# Binding RelE/StbE with a minibinder, one side chain at a time

The target is the mRNA interferase RelE/StbE from Pseudomonadota, a member of a family of bacterial toxins that cleave messenger RNA.

Target sequence: MPYELDFAESAAREWGKLDSTVKRQFAKKPTERLENPHVPSSRLHDMKDCYKIKLRASGYRLVYRVEDRTVTVFVIAVGKREKNRVYVDAQDR

The starting binder, a 68-residue miniprotein: ETLYELAVRLAKNALELRLVPGDGGKSYLLIVRDKNGEIHLINFNAETEEGRLIDEAVDDIAERRRAQ

Modelled complex:
């Protein structure tokens, strides 16, 4: 059973600020993850049940938390990996 | 295809759809899972005429889906 996709308000805002080219590069990644969102190689060590999706060329990351109780992939941050900004932002959410 | 036409087409054919507010409700992220299982993410500004029309149309579509 595929997970539903939802965004924190702040993550939706960050997504909206992405260049259209970057948005298109991300477009198919969530679909793949919703079938099996617990991906060990993408797990964030310091954040329980959180994972990342990488954009190959641009350095952008999408950070999500898996909420098994509601069968939801909840996107908590979208941004560049540069200086770990996206991960710092995700920890505060 | 305009943003309005895209959003309405996706919403009408959606298996699942969700609106996520941003900026205190002045912008939205429309999340659609289409019948092939693919995810589409559409941002729009609810303060523009186009955005208000999208919001109204998507809300109307969602209501009709629940009534069925």
């Amino acid at each position: 059973m595929p997970y539903e996709l939802d965004f924190a308000e702040s993550a939706a805002r960050e997504w909206g600020k992405l260049d259209s080219t970057v948005k298109r590069q991300f477009a198919k990644k969530p679909t793949e993850r919703l079938e099996n969102p617990h991906v060990p190689s993408s797990r964030l060590h310091d954040m329980k049940d959180c994972y990342k999706i990488k954009l190959r060329a641009s350095g952008y990351r999408l950070v999500y938390r898996v909420e098994d109780r509601t069968v939801t992939v909840f996107v908590i941050a979208v941004g560049k990996r540069e200086k770990n900004r996206v991960y710092v932002d995700a920890q505060d959410r | 295809e305009t943003l309005y036409e895209l959003a309405v087409r996706l919403a009408k054919n959606a298996l699942e759809l969700r609106l996520v507010p941003g900026d205190g409700g002045k912008s939205y992220l429309l999340i659609v899972r289409d019948k092939n299982g693919e995810i589409h993410l559409i941002n729009f500004n609810a303060e523009t005429e186009e955005g208000r029309l999208i919001d109204e149309a998507v809300d109307d579509i969602a209501e009709r889906r629940r009534a069925q």

The site on the target includes a strand running from Glu4 to Phe7, together with helical residues such as Ala12, Arg13, Trp15, Lys23, Thr31 and Leu34. All structures and binding outcomes described here are computed predictions, and none has been measured. Each trial makes one replacement in the running best, which at first is the starting binder.

## Polar contacts with the target's strand and helices

Trial 1 puts methionine in place of the binder's Arg18. This arginine, on the first strand, forms salt bridges with the target's Glu4 and Asp6, rests against Asp6 and hydrogen-bonds to the backbone of Leu5. For predicted binding, the replacement is very harmful. No reliable arrangement of the complex emerges, probably because methionine offers length without the charge or hydrogen-bond donors that suit this acidic strand.

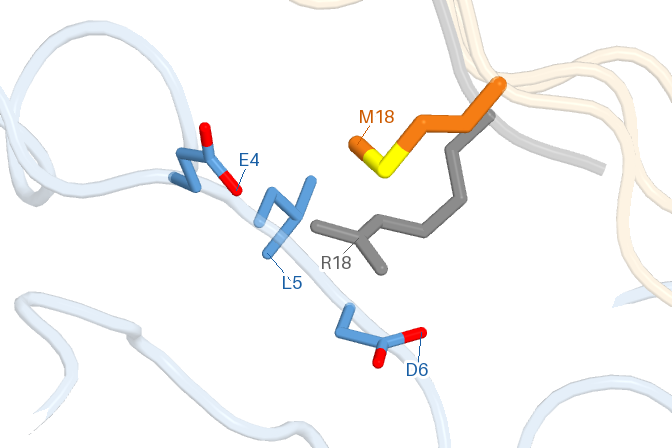
Methionine (orange) in place of Arg18 (gray), overlaid on the earlier pose, with the target's Glu4, Leu5 and Asp6 in blue. Dashes in these pictures mark polar contacts in a single prediction; a bond that most other predictions lack is treated as absent in the text.

Trial 2 puts lysine in place of Asn43, a third-strand residue that touches the target's Gly16 and hydrogen-bonds to its Lys23. The sequence containing this lysine is predicted to bind far more loosely. It has no convincing placement on the target. A likely cause is that a hydrogen-bond partner for Lys23 has become a positive charge that repels it.

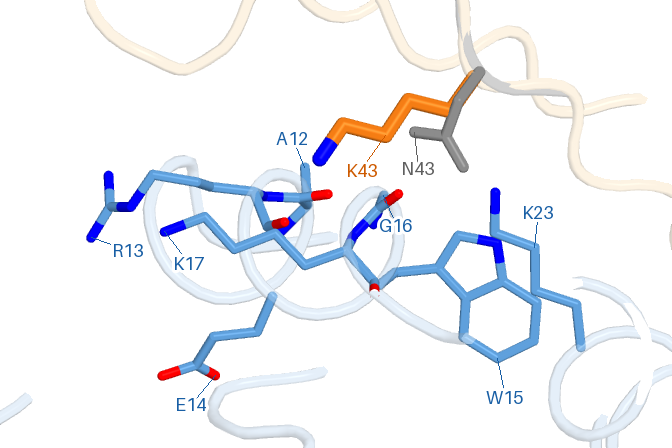
Lysine in place of Asn43, overlaid on the earlier pose near the target's Trp15, Gly16 and Lys23.

Trial 3 puts arginine in place of Glu16, on the first strand, whose negative charge lies close to that of the target's Glu4. Swap in arginine and the design ends up a stronger predicted binder, so it becomes the running best. Arg16 lies against Glu4, forms a salt bridge with it and hydrogen-bonds to the Leu5 backbone. The binder's Arg33 also gains a salt bridge to Glu4, while Arg18 gives up its own. Turning repulsion into attraction plausibly explains the gain.

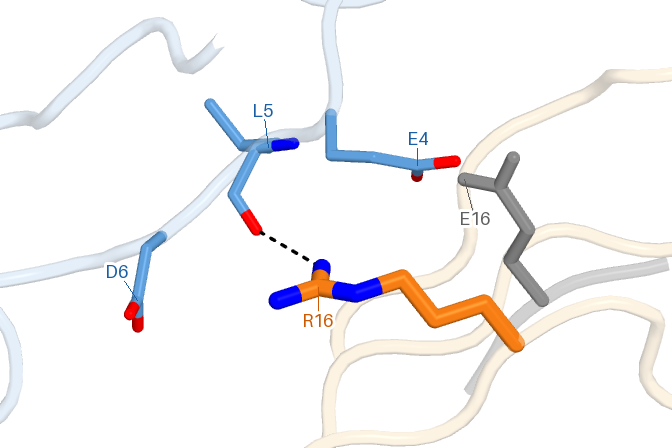
Arginine in place of Glu16, beside the target's Glu4, Leu5 and Asp6.

Trial 4 puts lysine in place of the new Arg16, with its contacts to the target's Glu4 and Leu5. Lysine here disfavors predicted binding. It only grazes Glu4, making neither the salt bridge nor the hydrogen bond. Positive charge alone seems insufficient: arginine's broad guanidinium group can serve a side chain and the backbone at once.

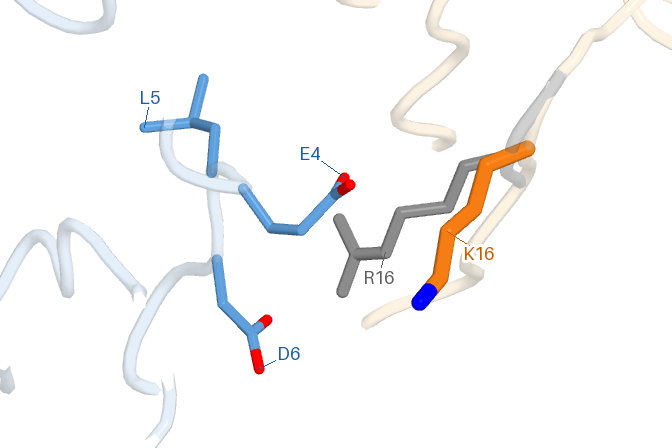
Lysine in place of Arg16, beside the target's Glu4, Leu5 and Asp6.

## The binder's third strand

Trial 5 puts valine in place of Ile39, which leans on the target's Thr31 and Leu34 and hydrogen-bonds to Thr31 through its own backbone. For predicted binding, the replacement is essentially inconsequential, and Ile39 stays. Valine keeps the hydrogen bond but loses the close packing, suggesting that a slightly smaller branched, nonpolar side chain is adequate.

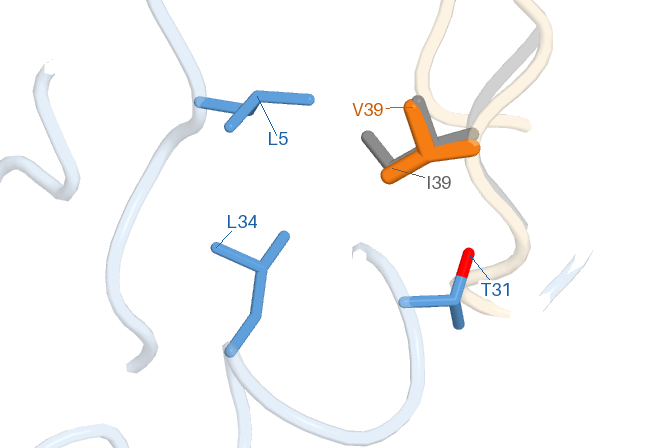
Valine in place of Ile39, with the target's Leu5, Thr31 and Leu34.

Trial 6 puts glutamate in place of Leu41, which sits against the target's aromatic Phe7 and Trp15. The sequence containing glutamate is expected to bind much more loosely. No trustworthy bound structure is found. Burying a carboxylate against these rings would strip it of water and offer little in return.

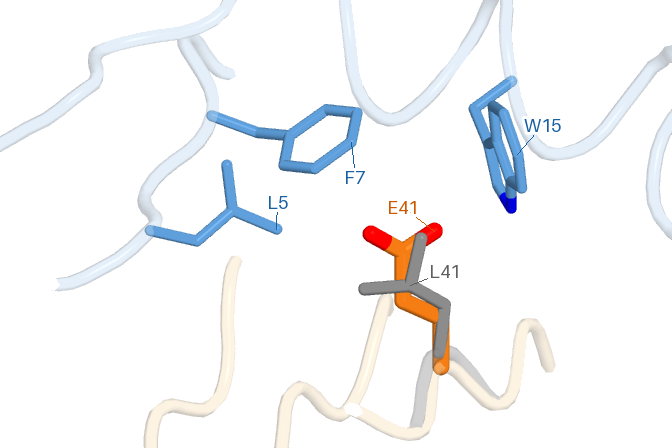
Glutamate in place of Leu41, overlaid on the earlier pose with the target's Leu5, Phe7 and Trp15.

Trial 7 puts the shorter aspartate in place of the same Leu41, against Phe7 and Trp15. Swap it in and the design ends up a weaker predicted binder. The binder shifts, and Asp41 hydrogen-bonds to the target's Trp15 and forms a salt bridge with Lys23. Other polar contacts appear, but the binder's Leu29 leaves both aromatic rings. The new polar interactions apparently fail to repay the lost hydrophobic packing.

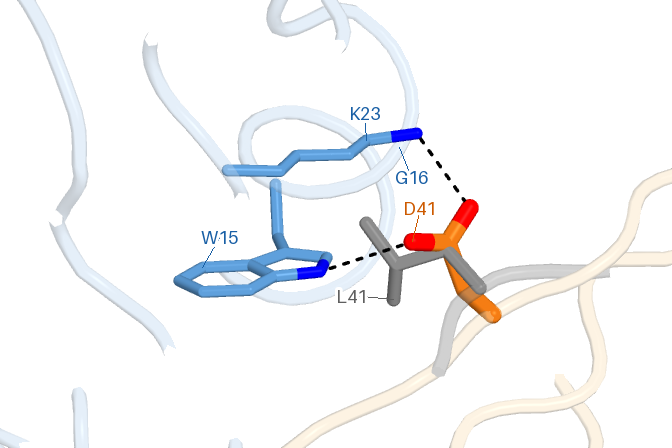
Aspartate in place of Leu41, with the old binder overlaid on the new pose near the target's Trp15, Gly16 and Lys23.

## The loop facing the target's Arg13

Trial 8 puts glutamate in place of Asp23, a binder loop residue that touches the target's Arg13. Glutamate in this loop has a roughly neutral influence on predicted binding, so Asp23 remains. Glu23 forms a salt bridge with Arg13, touches Ser10 and makes a backbone-to-backbone hydrogen bond with Glu9. These added contacts bring no evident benefit, perhaps because water competes for them.

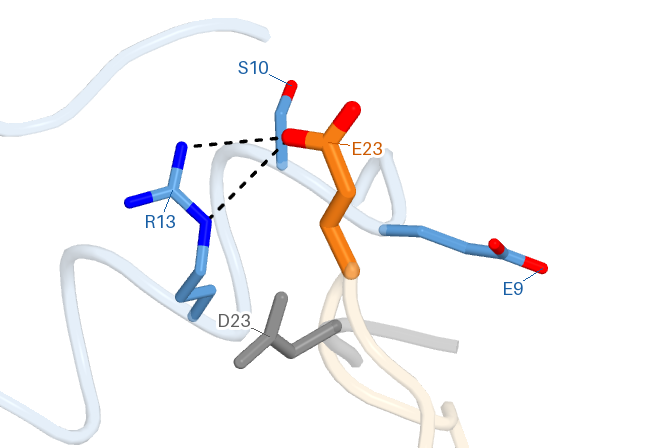
Glutamate in place of Asp23, with the target's Glu9, Ser10 and Arg13.

## The binder's second strand

Trial 9 puts glutamine in place of Ile31, which lies across the target's Leu5, Asp6 and Phe7. For predicted binding, glutamine is severely harmful. The complex cannot be modelled with confidence. A flexible chain ending in an amide is probably a poor substitute for compact hydrocarbon against this strand.

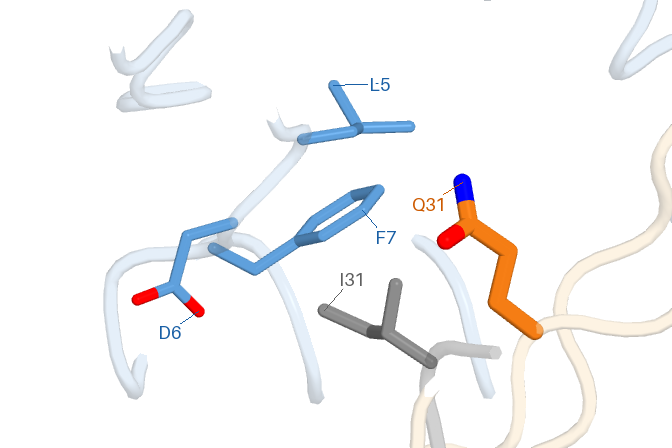
Glutamine in place of Ile31, with the target's Leu5, Asp6 and Phe7.

Trial 10 puts threonine in place of Ile31, over that same stretch of target strand. The sequence containing threonine is predicted to bind far more loosely, again without a dependable pose. Threonine shares isoleucine's branching and suits strands, so the position appears to need nonpolar bulk as well as shape.

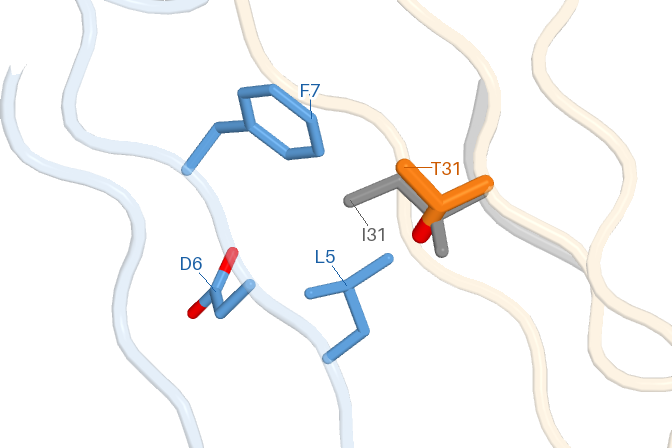
Threonine in place of Ile31, with the target's Leu5, Asp6 and Phe7.

Trial 11 puts tyrosine in place of Leu29, which in the running best nestles among the target's Phe7, Ala12 and Trp15. Swap in tyrosine and the design ends up a much weaker predicted binder. Its position on the target becomes uncertain. The rigid, hydroxyl-tipped ring may be too large for the space leucine fills.

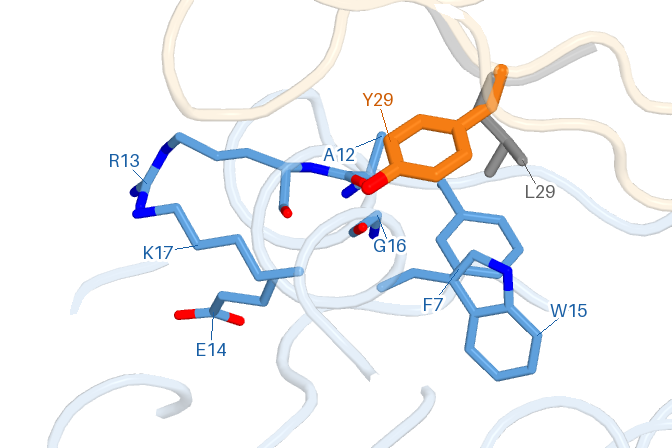
Tyrosine in place of Leu29, overlaid on the earlier pose near the target's Phe7, Ala12 and Trp15.

Trial 12 puts serine in place of Leu29, among the same target residues. Serine here strongly disfavors predicted binding, and no clear docking emerges. A small polar group would leave the hydrophobic patch uncovered. Together with tyrosine, it points to a need for a medium-sized nonpolar side chain.

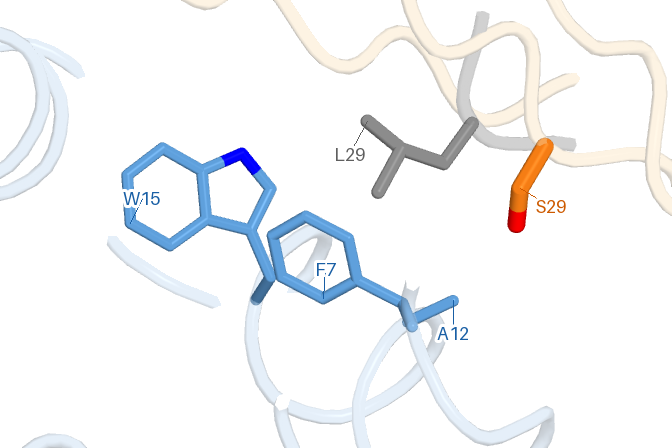
Serine in place of Leu29, with the target's Phe7, Ala12 and Trp15.

## The binder's third strand and second helix

Trial 13 puts glutamate in place of Ile42, a third-strand residue with no persistent target contact. For predicted binding, the replacement makes little difference, and Ile42 is kept. Glu42 does not engage the target either. That probably explains why a charge so costly at position 41 is tolerated next door, since neighbouring side chains on a strand point in opposite directions.

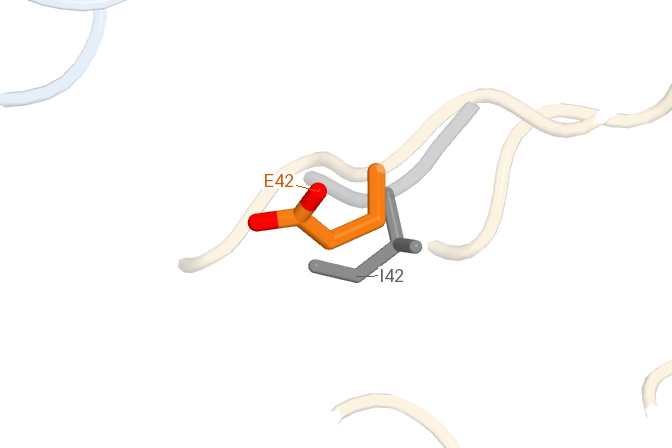
Glutamate in place of Ile42, with no target residue near enough to draw.

Trial 14 puts serine in place of Ile39, the residue against the target's Thr31 and Leu34. The sequence containing serine is predicted to bind more loosely. Ser39 still touches Thr31 but loses Leu34 and the backbone hydrogen bond. Elsewhere, the binder's Glu38 gains a salt bridge to the target's Lys28, while Asn43 loses a hydrogen bond to Trp15. Since valine preserves the backbone bond, a branched nonpolar side chain may help hold this strand in position.

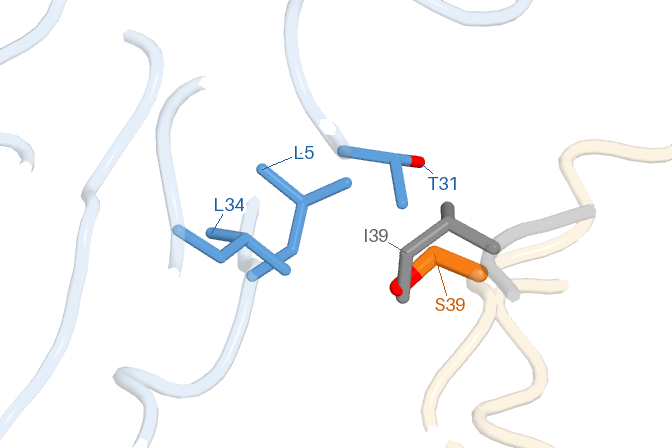
Serine in place of Ile39, with the target's Leu5, Thr31 and Leu34.

Trial 15 puts isoleucine in place of Asn43, which in the running best hydrogen-bonds to the target's Trp15 and Lys23 and touches Gly16. Isoleucine here disfavors predicted binding. It rests on Trp15 and Gly16 without those hydrogen bonds. The binder also loses Leu29's contact with Trp15 and Ile39's backbone bond to Thr31. With lysine also disfavored, this spot seems to prefer a neutral polar group.

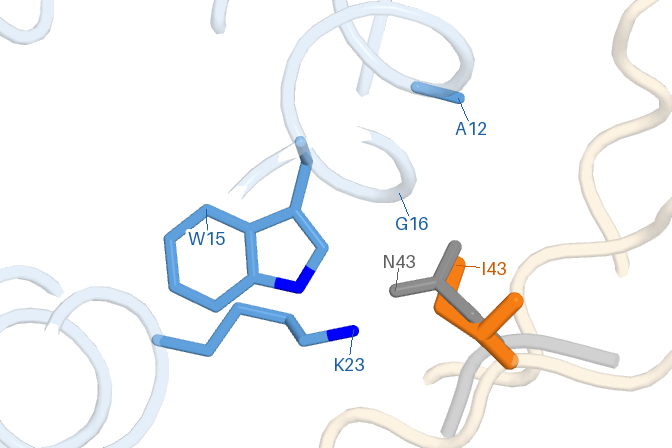
Isoleucine in place of Asn43, with the target's Ala12, Trp15, Gly16 and Lys23.

Trial 16 puts lysine in place of Asp55, on the binder's second helix and without lasting contact with the target. For predicted binding, the replacement is beneficial, and Lys55 joins Arg16 in the running best. The lysine makes no stable contact either, so the contacts do not explain the gain.

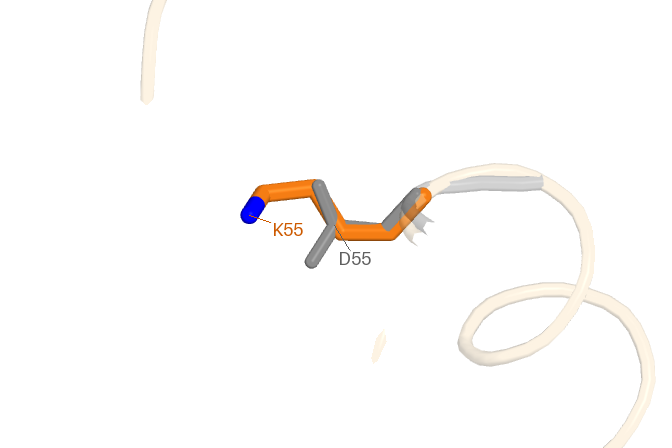
Lysine in place of Asp55, with no target residue near enough to draw.

Trial 17 puts tryptophan in place of Leu41, the partner of the target's Phe7 and Trp15. The sequence containing tryptophan is expected to bind more loosely. Trp41 keeps both partners and also reaches Leu5, Ala27 and Pro30. However, the binder's Arg16 loses its salt bridge, Leu29 its contact with Trp15, and Ile39 its backbone hydrogen bond. The large ring seems to win contacts at its neighbours' expense.

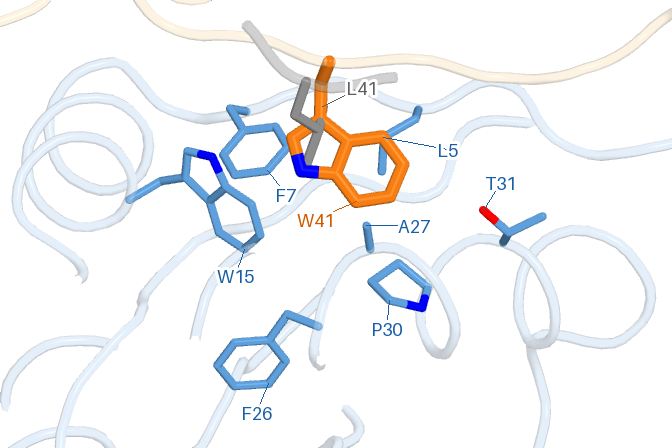
Tryptophan in place of Leu41, with target residues including Leu5, Phe7, Trp15, Ala27 and Pro30.

## Where the first strand meets the loop

Trial 18 puts isoleucine in place of Asp23, which now both touches the target's Arg13 and forms a salt bridge with it. Swap in isoleucine and the design ends up a weaker predicted binder. Ile23 contacts Glu9 and Ser10 and hydrogen-bonds to Arg13 through its backbone, but the salt bridge is gone. Given that glutamate is tolerated, negative charge is probably what matters here.

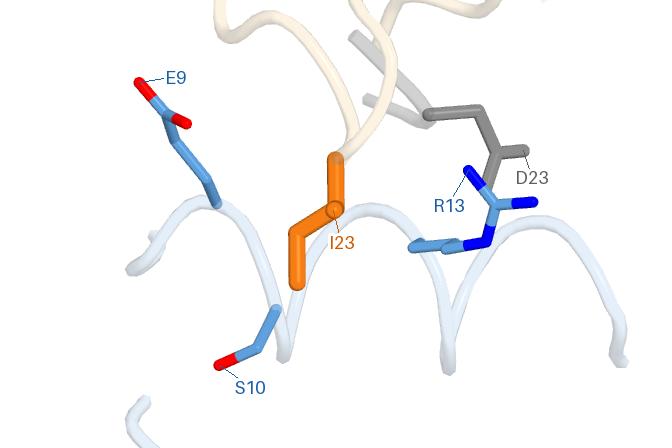
Isoleucine in place of Asp23, with the target's Glu9, Ser10 and Arg13.

Trial 19 puts isoleucine in place of Gly22, a first-strand residue with no consistent target contact. Isoleucine here favors predicted binding and is carried forward. It settles against the target's Ala12 and Arg13. The binder's Asp23 gains a backbone hydrogen bond to Glu9, though their like charges draw close, and Asn43 gains a bond to the Ala12 backbone. Binder residues Val20 and Pro21 give up some packing. The likely benefit is that isoleucine covers surface glycine cannot reach, and it may also stiffen the strand.

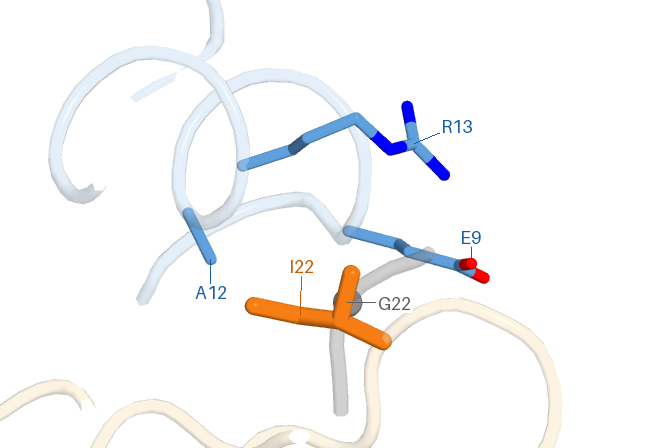
Isoleucine in place of Gly22, with the target's Glu9, Ala12 and Arg13.

## The interface as a whole

The overall best design carries arginine in place of Glu16, isoleucine in place of Gly22 and lysine in place of Asp55. It is predicted to bind far better than the starting binder, and its interface is modelled with confidence.

Final sequence: ETLYELAVRLAKNALRLRLVPIDGGKSYLLIVRDKNGEIHLINFNAETEEGRLIKEAVDDIAERRRAQ

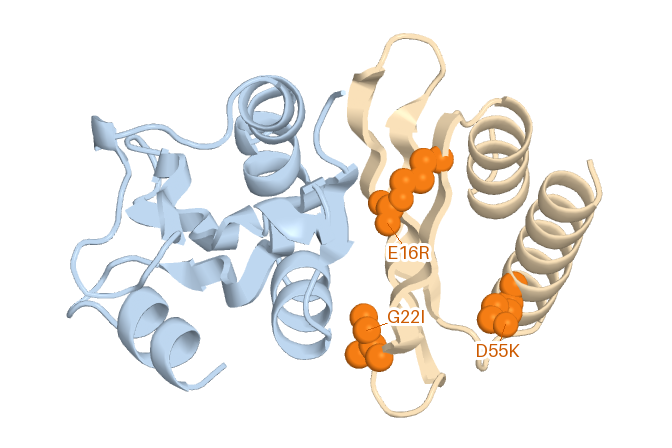
The whole final complex, with the target pale blue, the binder pale orange and the side chains that differ from the start as orange spheres.

The predictions favor a closely fitted hydrophobic centre, with the binder's Leu29, Ile31 and Leu41 covering the region around the target's Phe7 and Trp15. Medium-sized aliphatic side chains suit these positions. Polar or charged replacements are best avoided, as are large aromatic rings at 29 and 41. Nearby, binder position 39 accepts isoleucine or valine, and isoleucine at 22 extends the packing over the target's Ala12 and Arg13.

Around this centre, the predictions favor matched polar chemistry: arginines at binder positions 16 and 18 facing the target's acidic Glu4 and Asp6, an acidic residue at 23 facing Arg13, and a neutral asparagine at 43 rather than lysine or isoleucine. Lysine at 55 is also favored, for reasons the contacts leave open. Extra contacts alone are a poor guide, especially when they displace the packing, salt bridges and backbone hydrogen bonds already in place.